The target is a DUF5082 domain-containing protein from Staphylococcus: MSKSSLILEKNYKLQQSAETKTKIAELNDKIERATRIKNKLNDLKKEVKEHRTNSKNIFKEYSYWKGENNSKWEEKSESELISGSITNCIKNIDDNIDRLIDKITEMQNEVNSLGSTLSVLENAINSIAAAIEKLTN

We start from this 63-residue minibinder: MLVPLREQISALRKDIRIIRKMMKDDGDGDDDRNKIRRKNIRERQKMIRAIESADDEIIEVVS

Structure prediction before any mutation:
Amino acid sequence: MSKSSLILEKNYKLQQSAETKTKIAELNDKIERATRIKNKLNDLKKEVKEHRTNSKNIFKEYSYWKGENNSKWEEKSESELISGSITNCIKNIDDNIDRLIDKITEMQNEVNSLGSTLSVLENAINSIAAAIEKLTN
Amino acid sequence: MLVPLREQISALRKDIRIIRKMMKDDGDGDDDRNKIRRKNIRERQKMIRAIESADDEIIEVVS
């Protein structure tokens, strides 16, 4: 293989290596940002759960004070209002957290795959560099 | 892709409107029930503020 062909191949692989490094950097930034969002959603979930508990305790306090049947409330309808909307909010936050975990895992796997590609490129570049050096001696 | 937090806020605001309609329909005839309804409205308002605050922090991180 001619020296000029080896130099051309080396430069092509250097370009591929730089592109791979750029993709890895972009993915690592996305992973960091997605992780921050996940942590904030976990904090929000804790706050919403606390307010759900407060809402249940408010209703229990009234029921205890009466000490009797709550039939004069349209109990089913108001109970569904207190429980359903807040529970659905928590479920939607959990769904978002689950989606972020899946996406973070996908990006982590892609970073690992690109890291393997980068190692192969770097090994090839080193072998080509050695071959070029041998031709100059 | 996140589910929009605006939908959760909208659902909580709808709950508040429903509770206020129940208070208007019952009028002053049941102060104890309306007192509980007002407490439940306040808890939903607190949840809305918490979600709005979290949404602002998320936007800051994403941008």

The site is mostly helical. Target residues I37, L41, L44, I86, C89 and I93 offer nonpolar surface, interspersed with polar groups such as H51, S85 and N96. The binder meets them with an N-terminal loop and two helices.

Every structure and effect on binding here is a computational prediction, not a measurement. We compare each candidate with the template, meaning the best design so far.

We begin with A50K, which is predicted to make a poorer binder. Binder A50, in helix 2, only grazes target L44 and E47. A long, charged lysine may fit badly there, but the model finds no reliable pose to inspect, and we keep alanine.

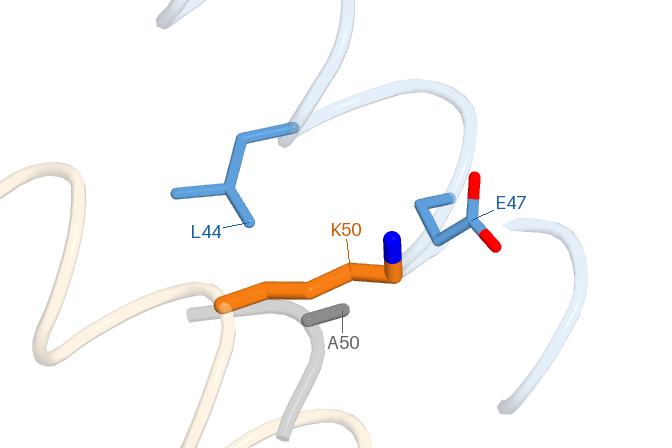
A50K beside target L44 and E47, with the old side chain gray, the new one orange and target residues blue. These views use one predicted model apiece and draw its polar contacts as dashes; only those that persist from model to model count as bonds in the text.

For D15L/E43T/V61F, the binding outlook is likely strongly negative. In the template, D15 hydrogen-bonds to target S85, E43 to target H51, and V61 rests on target R33 and I37. The candidate cannot be placed confidently, and we cannot separate the three effects.

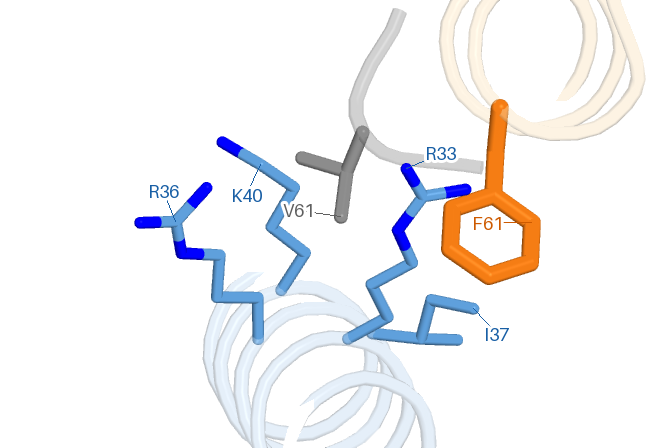
V61F, laid onto the earlier pose, with target R33, R36, I37 and K40.

Owing to Q8M/N40S/I51V/I58L, the complex is expected to weaken. The shorter V51 loses target C89, L58 trades target I37 and L41 for K40, and M8 trades target N92 for I93. Binder position 40 stays marginal. Poorer nonpolar packing along helix 2 may be responsible.

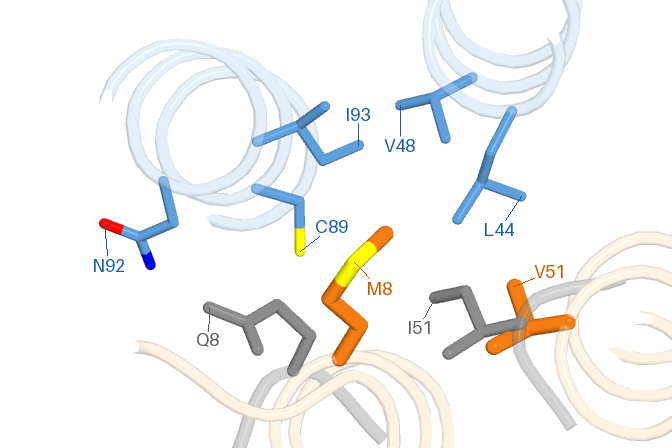
Q8M and I51V with target L44, V48, C89, N92 and I93.

The V3I/K14R/I36F change is predicted to help binding. In the binder's loop, I3 keeps the backbone hydrogen bond to target N96 and adds packing against R99. In helix 2, F36 retains target I58 and Y62 and also reaches E61. Binder position 14 has no lasting contact either way. The larger nonpolar side chains plausibly cover more surface, and this becomes our template.

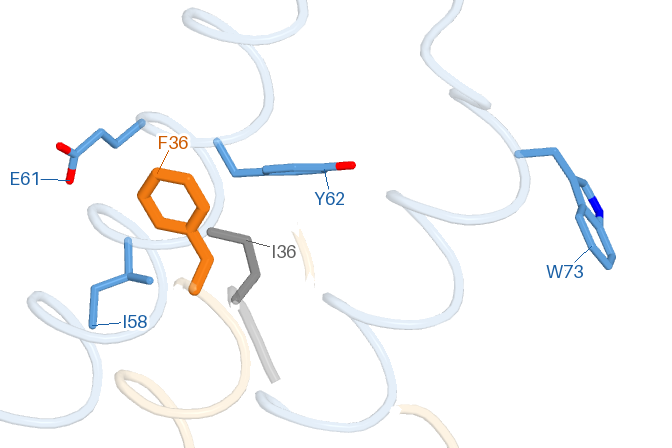
I36F with target I58, E61, Y62 and W73.

Against that template, L5W is predicted to leave binding about the same. Tryptophan adds target N96 to leucine's contacts with N92 and I93, but the pose shifts and binder I3 loses its backbone hydrogen bond. Gains and losses may cancel, and leucine stays.

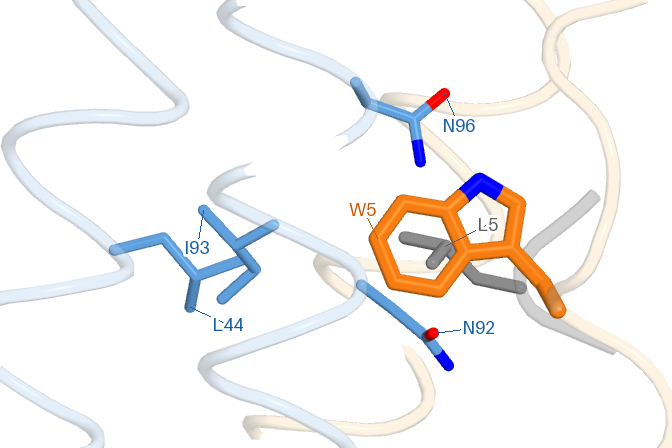
L5W with target L44, N92, I93 and N96.

With K39Y/K46Q/I58Y, the computed outlook is much worse. Binder positions 39 and 46 keep their respective partners, target I58 and H51. Binder Y58 holds target I37 but loses L41, while binder E43 lets go of target N54. Tyrosine may be too bulky or polar at 58, though it isn't tested alone.

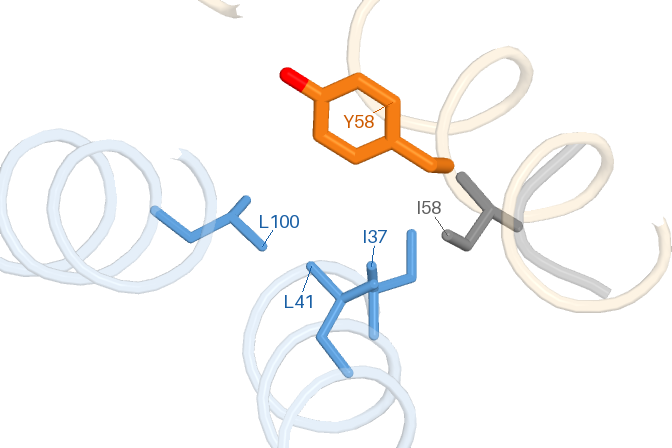
Binder I58Y with target I37, L41 and L100.

After D32Q/K39R/R44Q/E57M, the modelled complex holds about as before. Binder Q32 settles against target W65, and R39 gains a salt bridge to target E61. But Q44 loses target I82, and M57 gives up the salt bridge to target K40. It looks like an even trade, and the template stands.

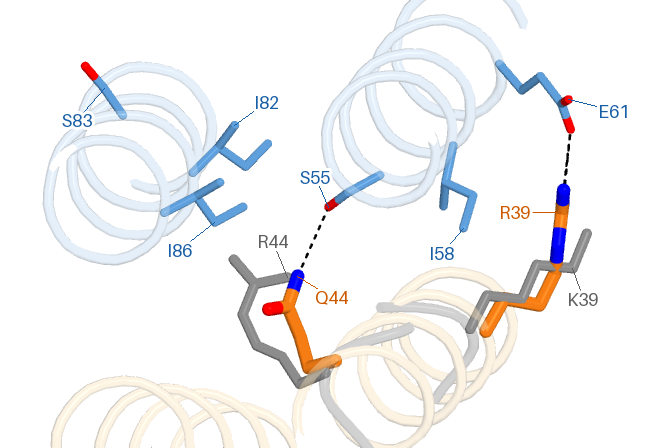
R44Q and K39R with target S55, I58, E61 and I82.

The R14L/D15S/E43Q/V62I change is predicted to hurt binding badly. Binder position 15 loses its hydrogen bond to target S85, and position 43 loses those to target H51 and N54. In a shifted pose, L14 finds target I82 and I62 finds target L100, apparently too little compensation.

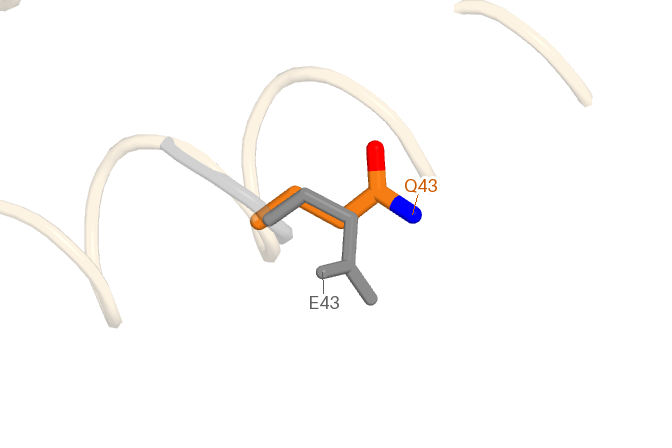
E43Q, with the old binder laid onto the new pose.

Next, D32P/F36T/E43T is expected to leave a far poorer binder. P32 meets target Y62, but T36 loses target E61, and T43 touches target H51 without glutamate's hydrogen bonds. Threonine may be too short for either job, and the pose shifts, costing contacts farther along helix 2.

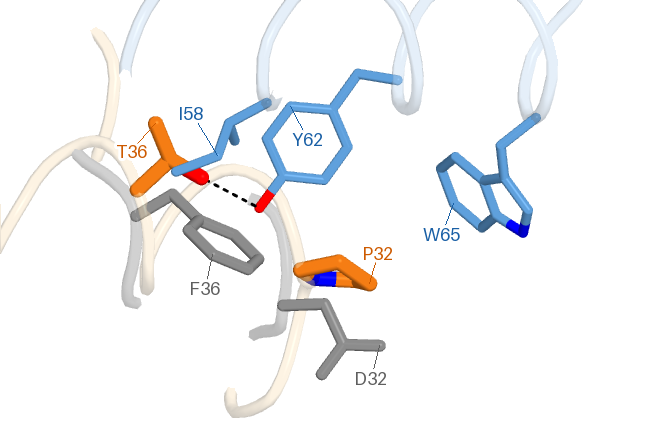
F36T and D32P with target I58, Y62 and W65, the old binder laid onto the new pose.

For R33Q/E43A/E57L, the predicted outlook is sharply negative. Binder Q33 preserves arginine's contacts with target Y62. However, the A43 side chain cannot hydrogen-bond, and L57 cannot pair with the charge on target K40, so the two lost carboxylates are the likelier cause.

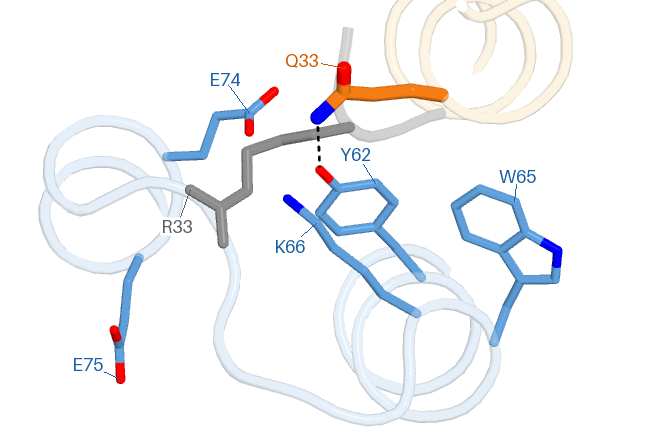
Binder R33Q with target Y62, W65, K66, E74 and E75.

Owing to D15N/R33M/V62T, the modelled complex weakens. Binder N15 still hydrogen-bonds to target S85, while M33 leans on target Y62 without arginine's hydrogen bond. T62 loses valine's faint contacts with target R33 and I37. The missing bond or the altered charges could contribute.

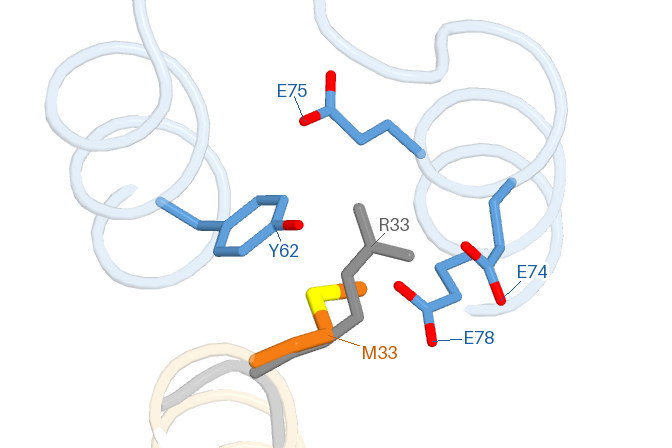
Binder R33M with target Y62, E74, E75 and E78.

D15L alone is predicted to hurt binding severely. Leucine cannot hydrogen-bond to target S85 and finds no steady partner. The pose moves, and binder E43 loses its bond to target N54. This suggests that aspartate on helix 1 helps hold the wider interface in register.

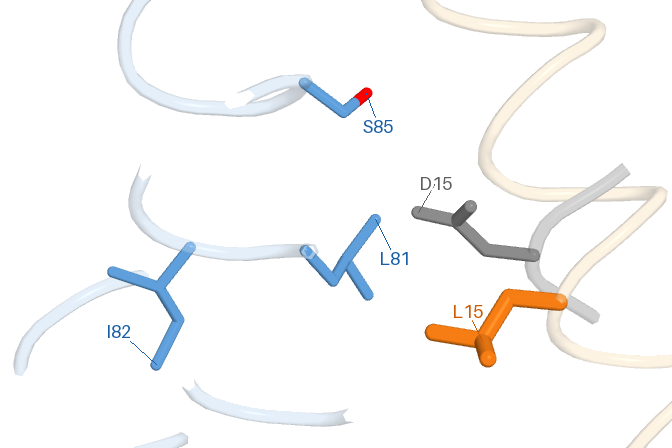
D15L with target L81, I82 and S85.

Against the template, L2E/L5A/D32H is predicted to give a much poorer binder. L2 had covered target N96 and L100, and L5 target N92 and I93, whereas D32 only brushed the target. Stripping the loop of its leucines is a plausible cause, but there is no dependable pose to check.

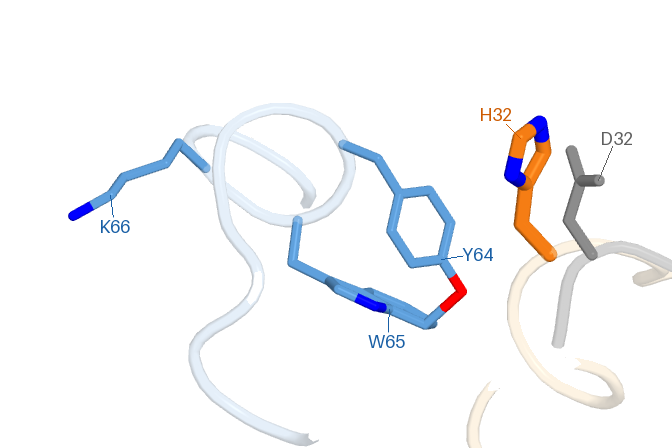
D32H with target Y64, W65 and K66.

For K21R/K46I/I58M/V61F, the computed outlook is positive. Binder F61 adds target A34 to its packing on R33 and I37, though valine's backbone hydrogen bond goes. Flexible M58 keeps target L41 and exchanges I37 for N96, perhaps making room for the ring. Binder I46 still meets target H51, and position 21 remains out of contact. No single mutation can take the credit, and all four enter the template.

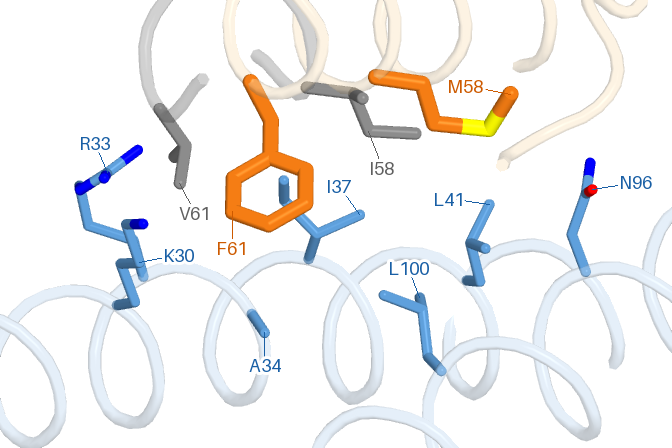
V61F and I58M with target R33, A34, I37, L41 and N96, the old binder laid onto the new pose.

With Q8V, the complex is expected to weaken greatly. This helix 1 position keeps target C89 but loses N92, and binder I51 loses target V48. Short, branched valine probably lacks glutamine's reach, and it is also less comfortable in a helix.

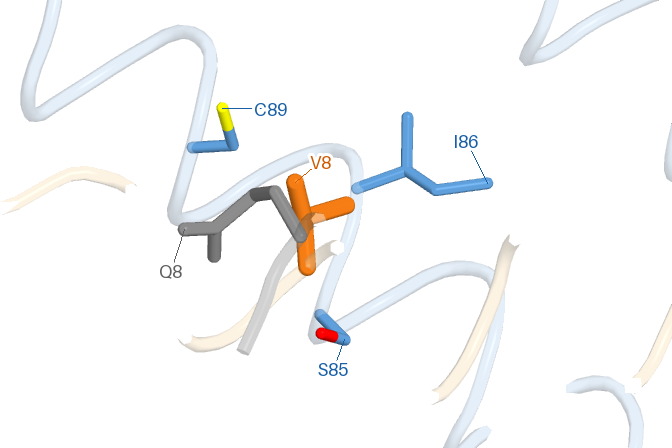
Q8V with target S85, I86 and C89, the old binder laid onto the new pose.

The L12F/I18Q/E43T change does heavy damage to predicted binding. Binder F12 extends from target C89 to S85 and I86, but Q18 nearly leaves target L81, and T43 lacks the hydrogen bonds to target H51 and N54. Every candidate that replaces E43 has fared far worse, although always with other mutations present.

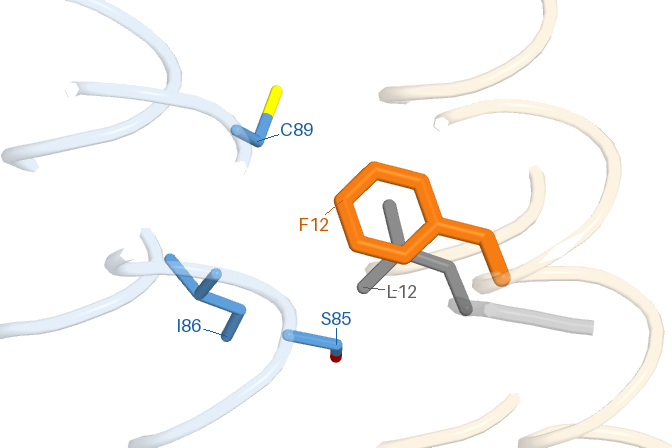
L12F with target S85, I86 and C89.

M1Y/Q8V/D15Y/M47Y is predicted to leave a far weaker binder. Y1 adds packing on target R99, but in a shifted pose Y15 abandons target S85 for H51 and S55, and Y47 leaves target H51 and I86 for E47. Q8V, again missing target N92, was costly alone, so the tyrosines' share is uncertain.

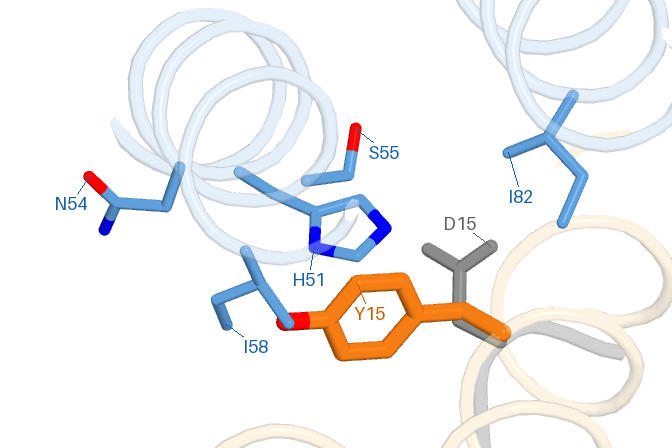
D15Y with target H51, N54, S55, I58 and I82, the old binder laid onto the new pose.

For R44S, the predicted outlook is positive. In this template, binder R44 only skims target S55, L81, I82 and I86, whereas serine hydrogen-bonds to target H51. Binder I3 gains target N92 and D95, although a few other contacts go. A small polar residue may let helix 2 seat better, and we keep it.

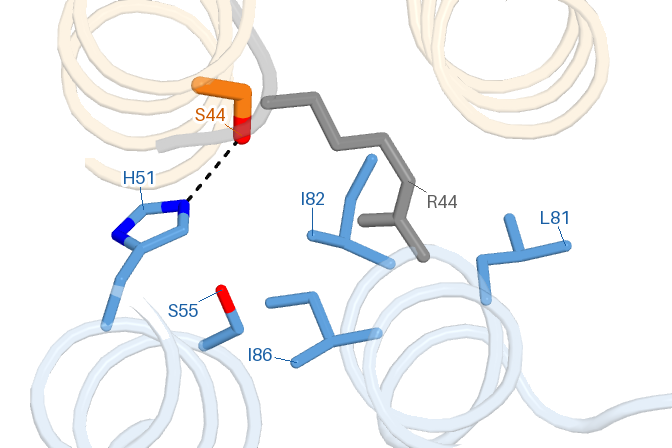
R44S with target H51, S55, L81, I82 and I86.

The best design overall thus carries V3I/K14R/K21R/I36F/R44S/K46I/I58M/V61F. Its interface is confidently modelled, and it is predicted to bind far better than the start: MLIPLREQISALRRDIRIIRRMMKDDGDGDDDRNKFRRKNIRESQIMIRAIESADDEMIEFVS

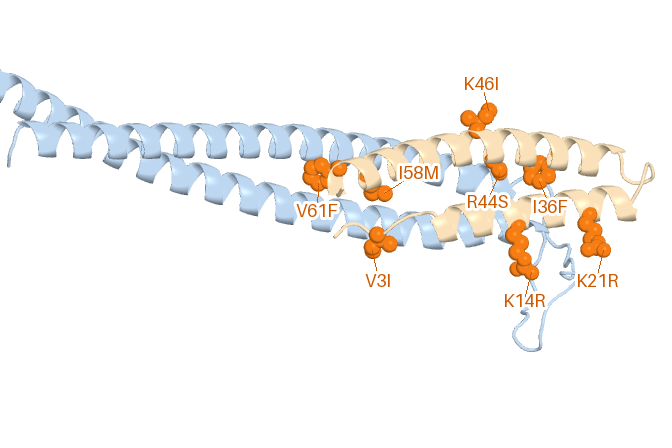
The final complex, with the target pale blue, the binder pale orange and the changed side chains as orange spheres.

So what does this target want? The predictions favor a long nonpolar contact surface held in place by a few polar residues. The clearest evidence comes from single mutations: aspartate at binder position 15 for target S85, glutamine at 8 for target C89 and N92, and a small serine at 44 for target H51. Binder E43 also seems worth keeping, though it is not among the final design's main contacts.

Combined mutations and the final model suggest the rest. The binder's loop favors aliphatic residues at 2 and 3, against the target stretch from N92 to L100. Helix 2 favors phenylalanine at 36 for target I58 and at 61 for target A34 and I37. Between them, binder M47, I51 and M58 supply nonpolar packing, and E57 pairs with target K40.

The predictions argue against leucine at binder position 15, valine at 8 and lysine at 50, and more tentatively against tyrosine at 58 or stripping the loop of nonpolar side chains. In these models, extra packing tends not to pay when established hydrogen bonds are lost along the way.